An exposed helix lined with leucines and isoleucines offers a binder plenty of greasy surface, but here that surface is interspersed with charged side chains and borders strands rich in serine. A partner has to cover the hydrocarbon while accommodating the polar groups around it. The site belongs to a Roadblock/LAMTOR2 domain-containing protein from a Thorarchaeota archaeon, and our 67-residue minibinder meets it with two helices.

Target sequence: MSTVIGDEWKSLFENNPGFQAFAVCKDGVIIWQTTNWDLVNEAKELAQAPDAAAQSVQVNKVKYSRVASSQESYIGTSGGDEGHFLMTLVQGKTWLMALVAPESLPELAIIDLSRSAIRLIDKV

Starting binder: DEEEEDEELFRRLVNLWNLFLRFLRKQYSSGRLSPATIESFLDQVRRFFEDLVDLIAERRARRAARQ

Every structure and binding outcome here is computed, and none is measured. Swaps are always made in the binder, and each design is built on and compared with the current lead, initially the starting sequence.

The first design makes the swap R46→Y in helix 2, and predicted affinity is much higher. The arginine formed a salt bridge with target D112 and lay against L108 and I111. In a slightly repositioned binder, tyrosine hydrogen-bonds to target N15 and D112 and touches I111 and R115. A ring with a polar tip plausibly suits this mixed patch, although helix 1 also gains and loses contacts. This becomes the current lead.

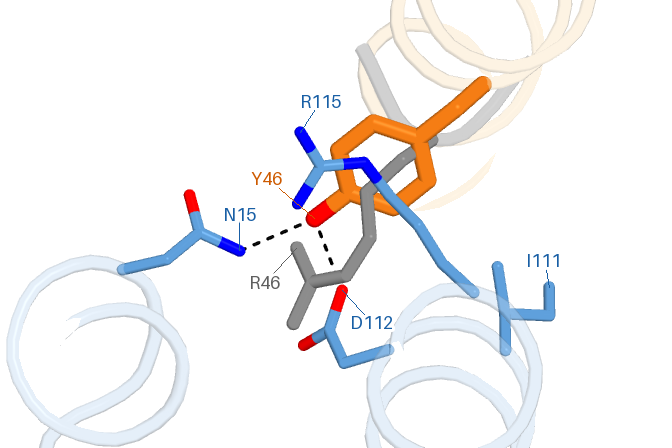
R46→Y near target N15, I111, D112 and R115, with the earlier binder overlaid on the new pose, the old side chain gray, the new one orange and target residues blue. Here and below, any dashes link polar atoms that lie close in one sampled model; some don't hold up in repeat predictions, and the text doesn't count them.

Next comes V14→W + E39→D, a predicted gain. In helix 1, valine reached only target E107, whereas tryptophan spreads across A68, S69, S73 and I75 on the strands and hydrogen-bonds to the S69 backbone. In helix 2, the shorter acid trades a salt bridge with target K123 for bridges with R115 and R119. The binder settles a little differently, and either swap could be responsible. Both are carried forward.

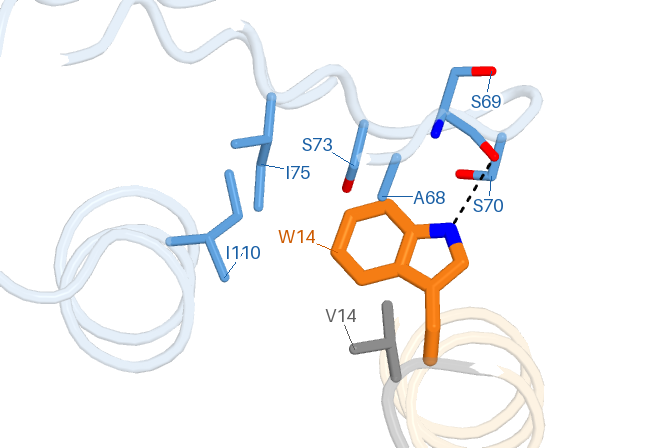
V14→W among target A68, S69, S73 and I75, with the earlier binder overlaid on the new pose.

With I38→L + D39→K + E50→N, predicted binding is far weaker. The binder docks differently, and these positions lose their hold on target I118, on R115 and R119, and on L108, respectively. Putting lysine opposite arginines is an obvious suspect, but it is not tested alone.

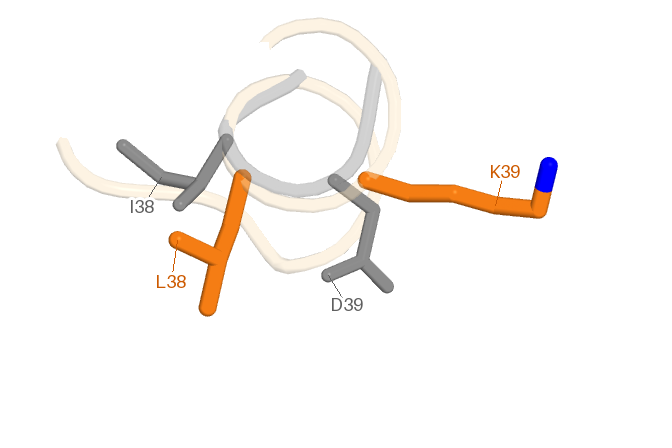
D39→K and I38→L, with the earlier binder overlaid on the new pose.

P35→E is expected to help. The proline in helix 2 had no lasting contact with the target, while glutamate lies along target R119 and forms a salt bridge with it. An acid seems a natural match for this positive end of the site, and the design becomes the current lead.

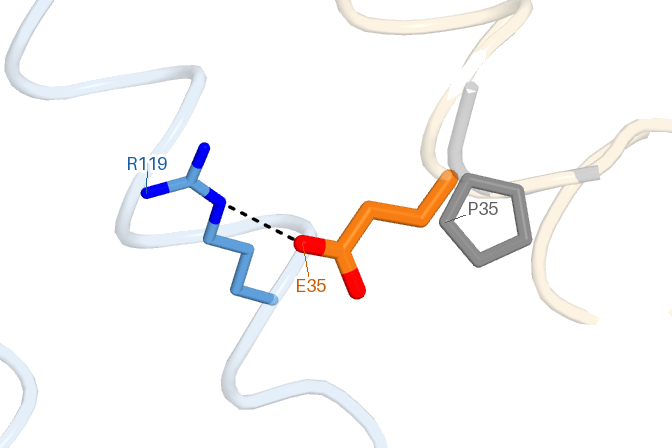
P35→E beside target R119.

V53→H leaves predicted affinity about the same. Histidine rests against target L105 just as valine did, while binder W14 exchanges its contact with target S69 for one with I110. The current lead keeps valine.

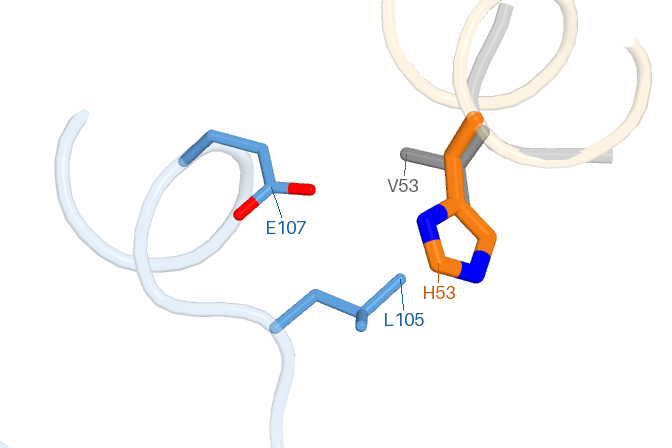
V53→H near target L105 and E107.

The design R22→H + L42→D is expected to be a much weaker binder. R22 in helix 1 made a salt bridge with target E72, and L42 in helix 2 nestled against I111 and R115. In the altered binding arrangement, histidine only grazes target V67 and E107, and aspartate finds no regular partner. Losing a charge pair or placing an acid beside hydrocarbon could each be costly.

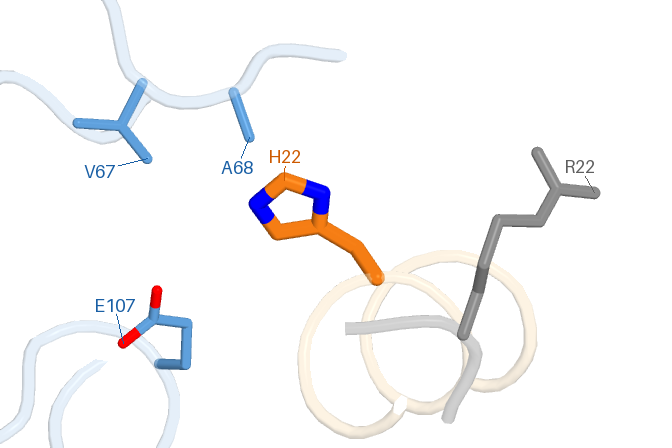
R22→H near target V67, A68 and E107, with the earlier binder overlaid on the new pose.

R25→F, in helix 1, brings a large predicted loss. Arginine paired with target E72, hydrogen-bonded to the backbone of L89 and V90, and leaned on L89 and I121. Phenylalanine can supply none of those polar bonds, which probably explains why it disengages and the binder sits differently.

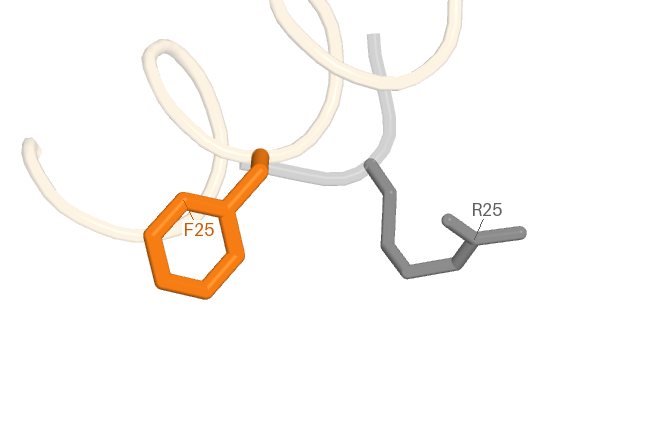
R25→F, with the earlier binder overlaid on the new pose.

For I38→W, predicted affinity is far lower. Isoleucine sat against target I118, but the tryptophan variant cannot be placed on the target with confidence. The ring may be too bulky for this spot, though there are no reliable new contacts to check that against.

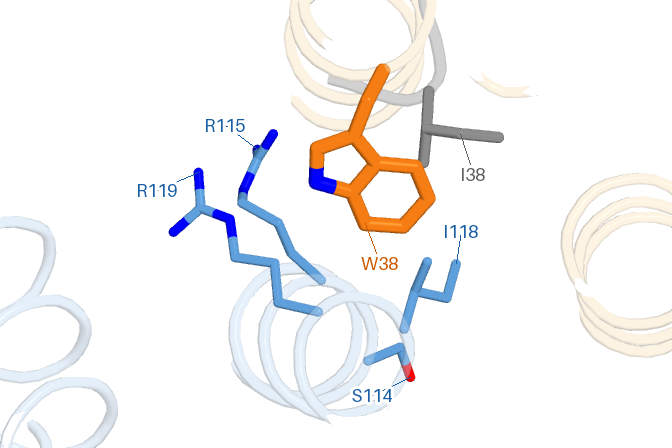
I38→W near target S114, R115, I118 and R119, with the variant overlaid on the earlier design's pose.

Combining N18→Q + Y28→F + F49→W gives stronger predicted binding. Each new side chain keeps its predecessor's partners: Q18 hydrogen-bonds to target S70 and S73, F28 covers I118 and I121, and W49 touches I111. A few contacts elsewhere even disappear, including that of binder Y46 with target D112, so the contacts do not explain the gain. All three swaps join the current lead.

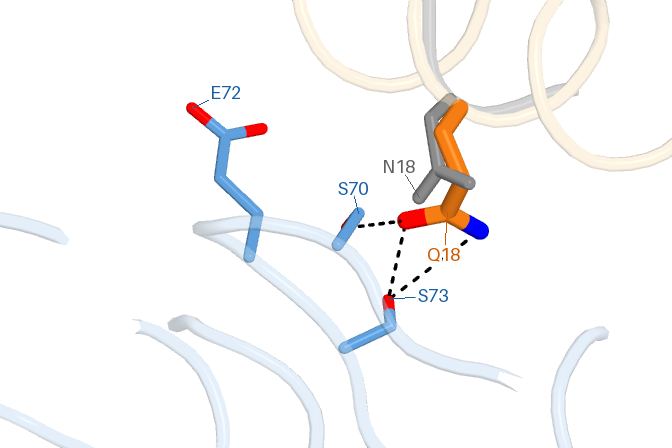
N18→Q beside target S70, E72 and S73.

F10→L + D43→P + E50→Q is expected to hurt badly. The original residues met target E107, R115 and L108, respectively, and the variant yields no trustworthy complex. Proline is a plausible cause, since it removes a salt bridge and tends to disrupt the middle of a helix, but the other swaps may contribute.

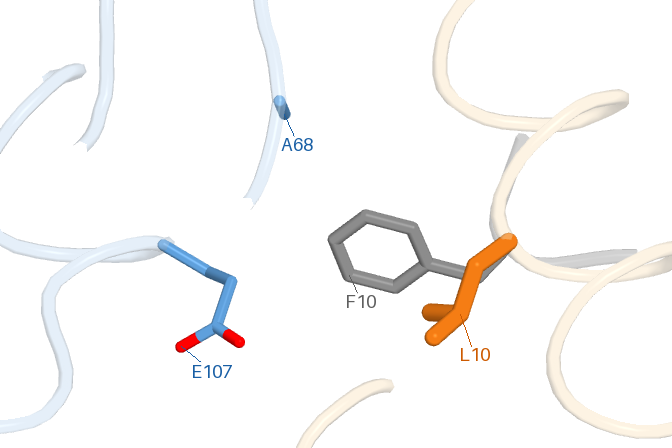
F10→L near target A68 and E107, with the variant overlaid on the earlier design's pose.

Predicted binding after L21→I + Y46→R + W49→S is much weaker. L21 lay against target S114, Y46 against L108 and I111, and W49 against I111. The binder takes up another position, with none of the replacements engaged. Stripping the aromatic cover from I111 is a likely problem, and would agree with the earlier predicted preference for tyrosine over arginine at 46.

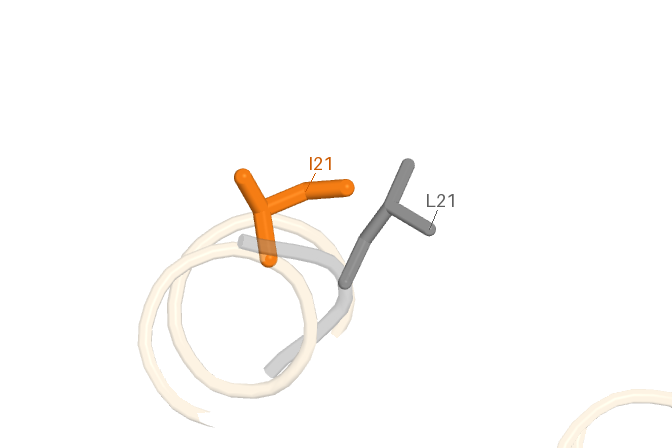
L21→I, with the earlier binder overlaid on the new pose.

E50→Q on its own makes no real difference to predicted affinity. Glutamine lies against target L108 as glutamate did, so the charge appears dispensable. This also points to F10→L or D43→P as the source of the earlier predicted loss. The current lead retains glutamate.

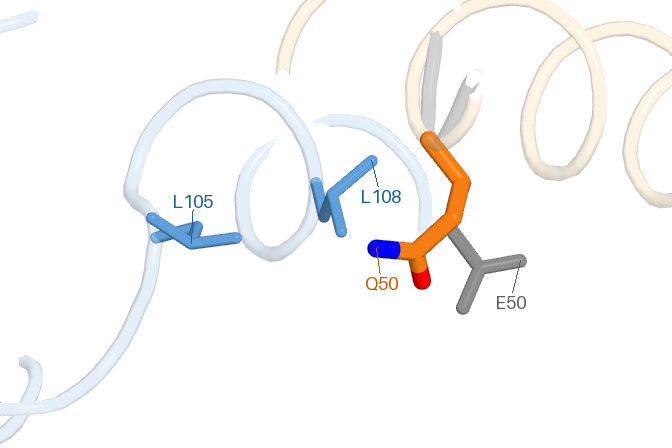
E50→Q near target L105 and L108.

The swap L42→I produces a large predicted loss. Leucine rested on target R115, but isoleucine makes no consistent contact, and as the binder slips, its V53 leaves target L105. These side chains are isomers, so shape is the likely issue: isoleucine branches closer to the backbone and may not fit the same space.

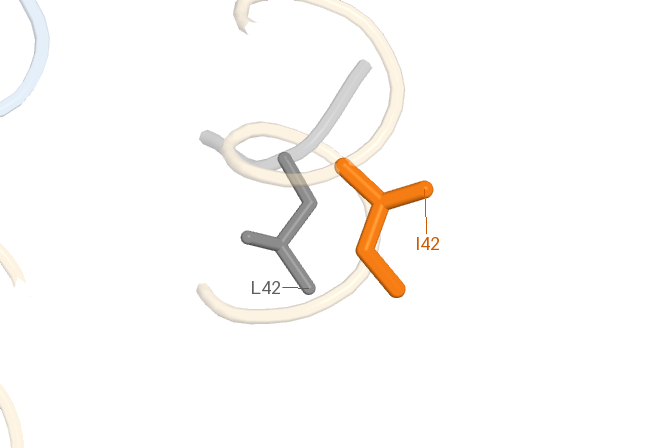
L42→I, with the earlier binder overlaid on the new pose.

With D39→S + Y46→E, the design is expected to be a far weaker binder. It docks in another way, losing the salt bridges from binder 39 to target R115 and R119 and the ring at 46 that covered L108 and I111. Serine lacks the charge for the first job and glutamate is poorly suited to the second, though their effects cannot be separated.

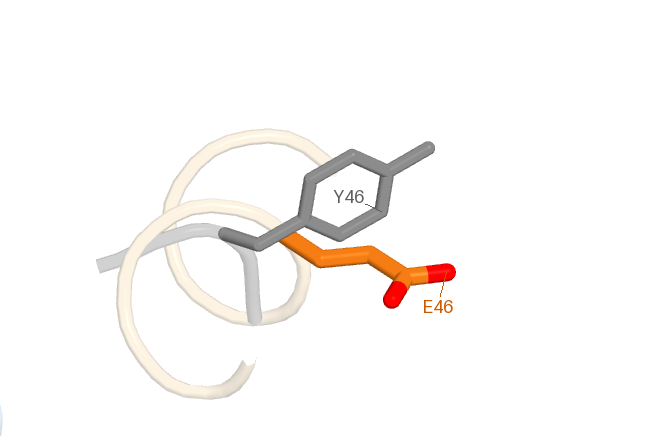
Y46→E, with the earlier binder overlaid on the new pose.

F10→Y + R25→K + S29→Q sends predicted affinity sharply lower. The binding arrangement changes, and gone are the contact of F10 with target E107, the brush of S29 against I121, and the network around R25. Lysine keeps the positive charge but lacks arginine's broad, flat hydrogen-bonding head, which may matter for bridging target E72 and the L89 and V90 backbone. The accompanying swaps leave that uncertain.

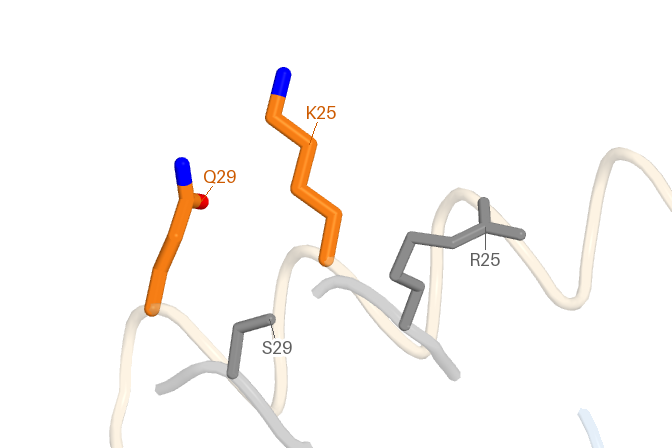
R25→K and S29→Q, with the earlier binder overlaid on the new pose.

V53→H, tried on the current lead, again leaves predicted binding essentially unchanged. Valine touched target L105 and E107, while histidine keeps only L105. Binder W49 picks up target E107 and binder W14 reaches I110, apparently to no net benefit, so valine stays.

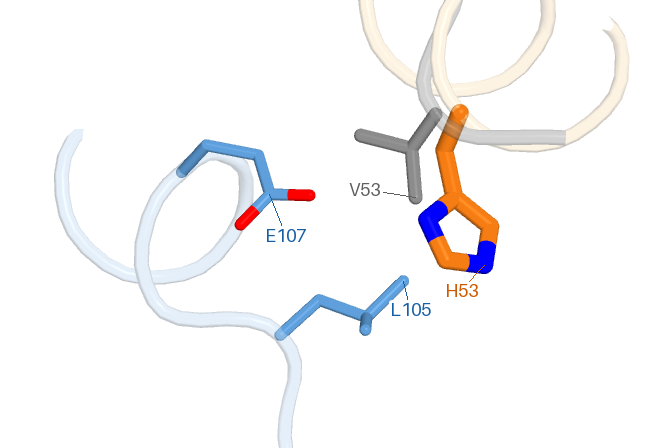
V53→H beside target L105 and E107.

The best design overall therefore carries V14→W + N18→Q + Y28→F + P35→E + E39→D + R46→Y + F49→W. Its modelled interface is confident, and its predicted affinity is much higher than that of the starting binder.

Final binder: DEEEEDEELFRRLWNLWQLFLRFLRKQFSSGRLSEATIDSFLDQVYRFWEDLVDLIAERRARRAARQ

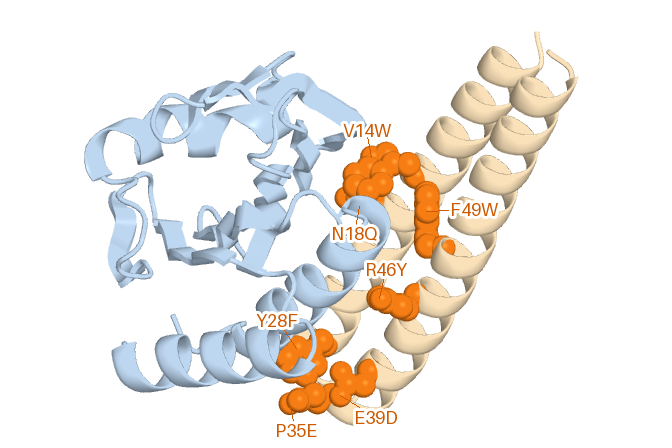
The whole final complex, with the target pale blue, the binder pale orange and side chains that differ from the start shown as orange spheres.

For this target, the predictions favor matching each patch with its own chemistry. Along the target's helix, that means tyrosine at binder 46 over L108 and I111, leucine at 42 against R115, and a compact isoleucine at 38 against I118. Acids at binder 35, 39 and 43 face the target's R115 and R119, while arginines at 22 and 25 meet its E72, with 25 also bonding to the backbone. The favored design also places W14 and Q18 against the target's strands, F28 over I118 and I121, and W49 on I111, although these arrived in groups and cannot be credited individually.

Binder positions 50 and 53 appear tolerant of the modest swaps tried. The clearest things to avoid, by these predictions, are phenylalanine at 25, tryptophan at 38 and even isoleucine at 42. The combined swaps also caution against removing the acid at 39, replacing the rings at 46 and 49 with small or charged residues, or putting proline in the middle of helix 2.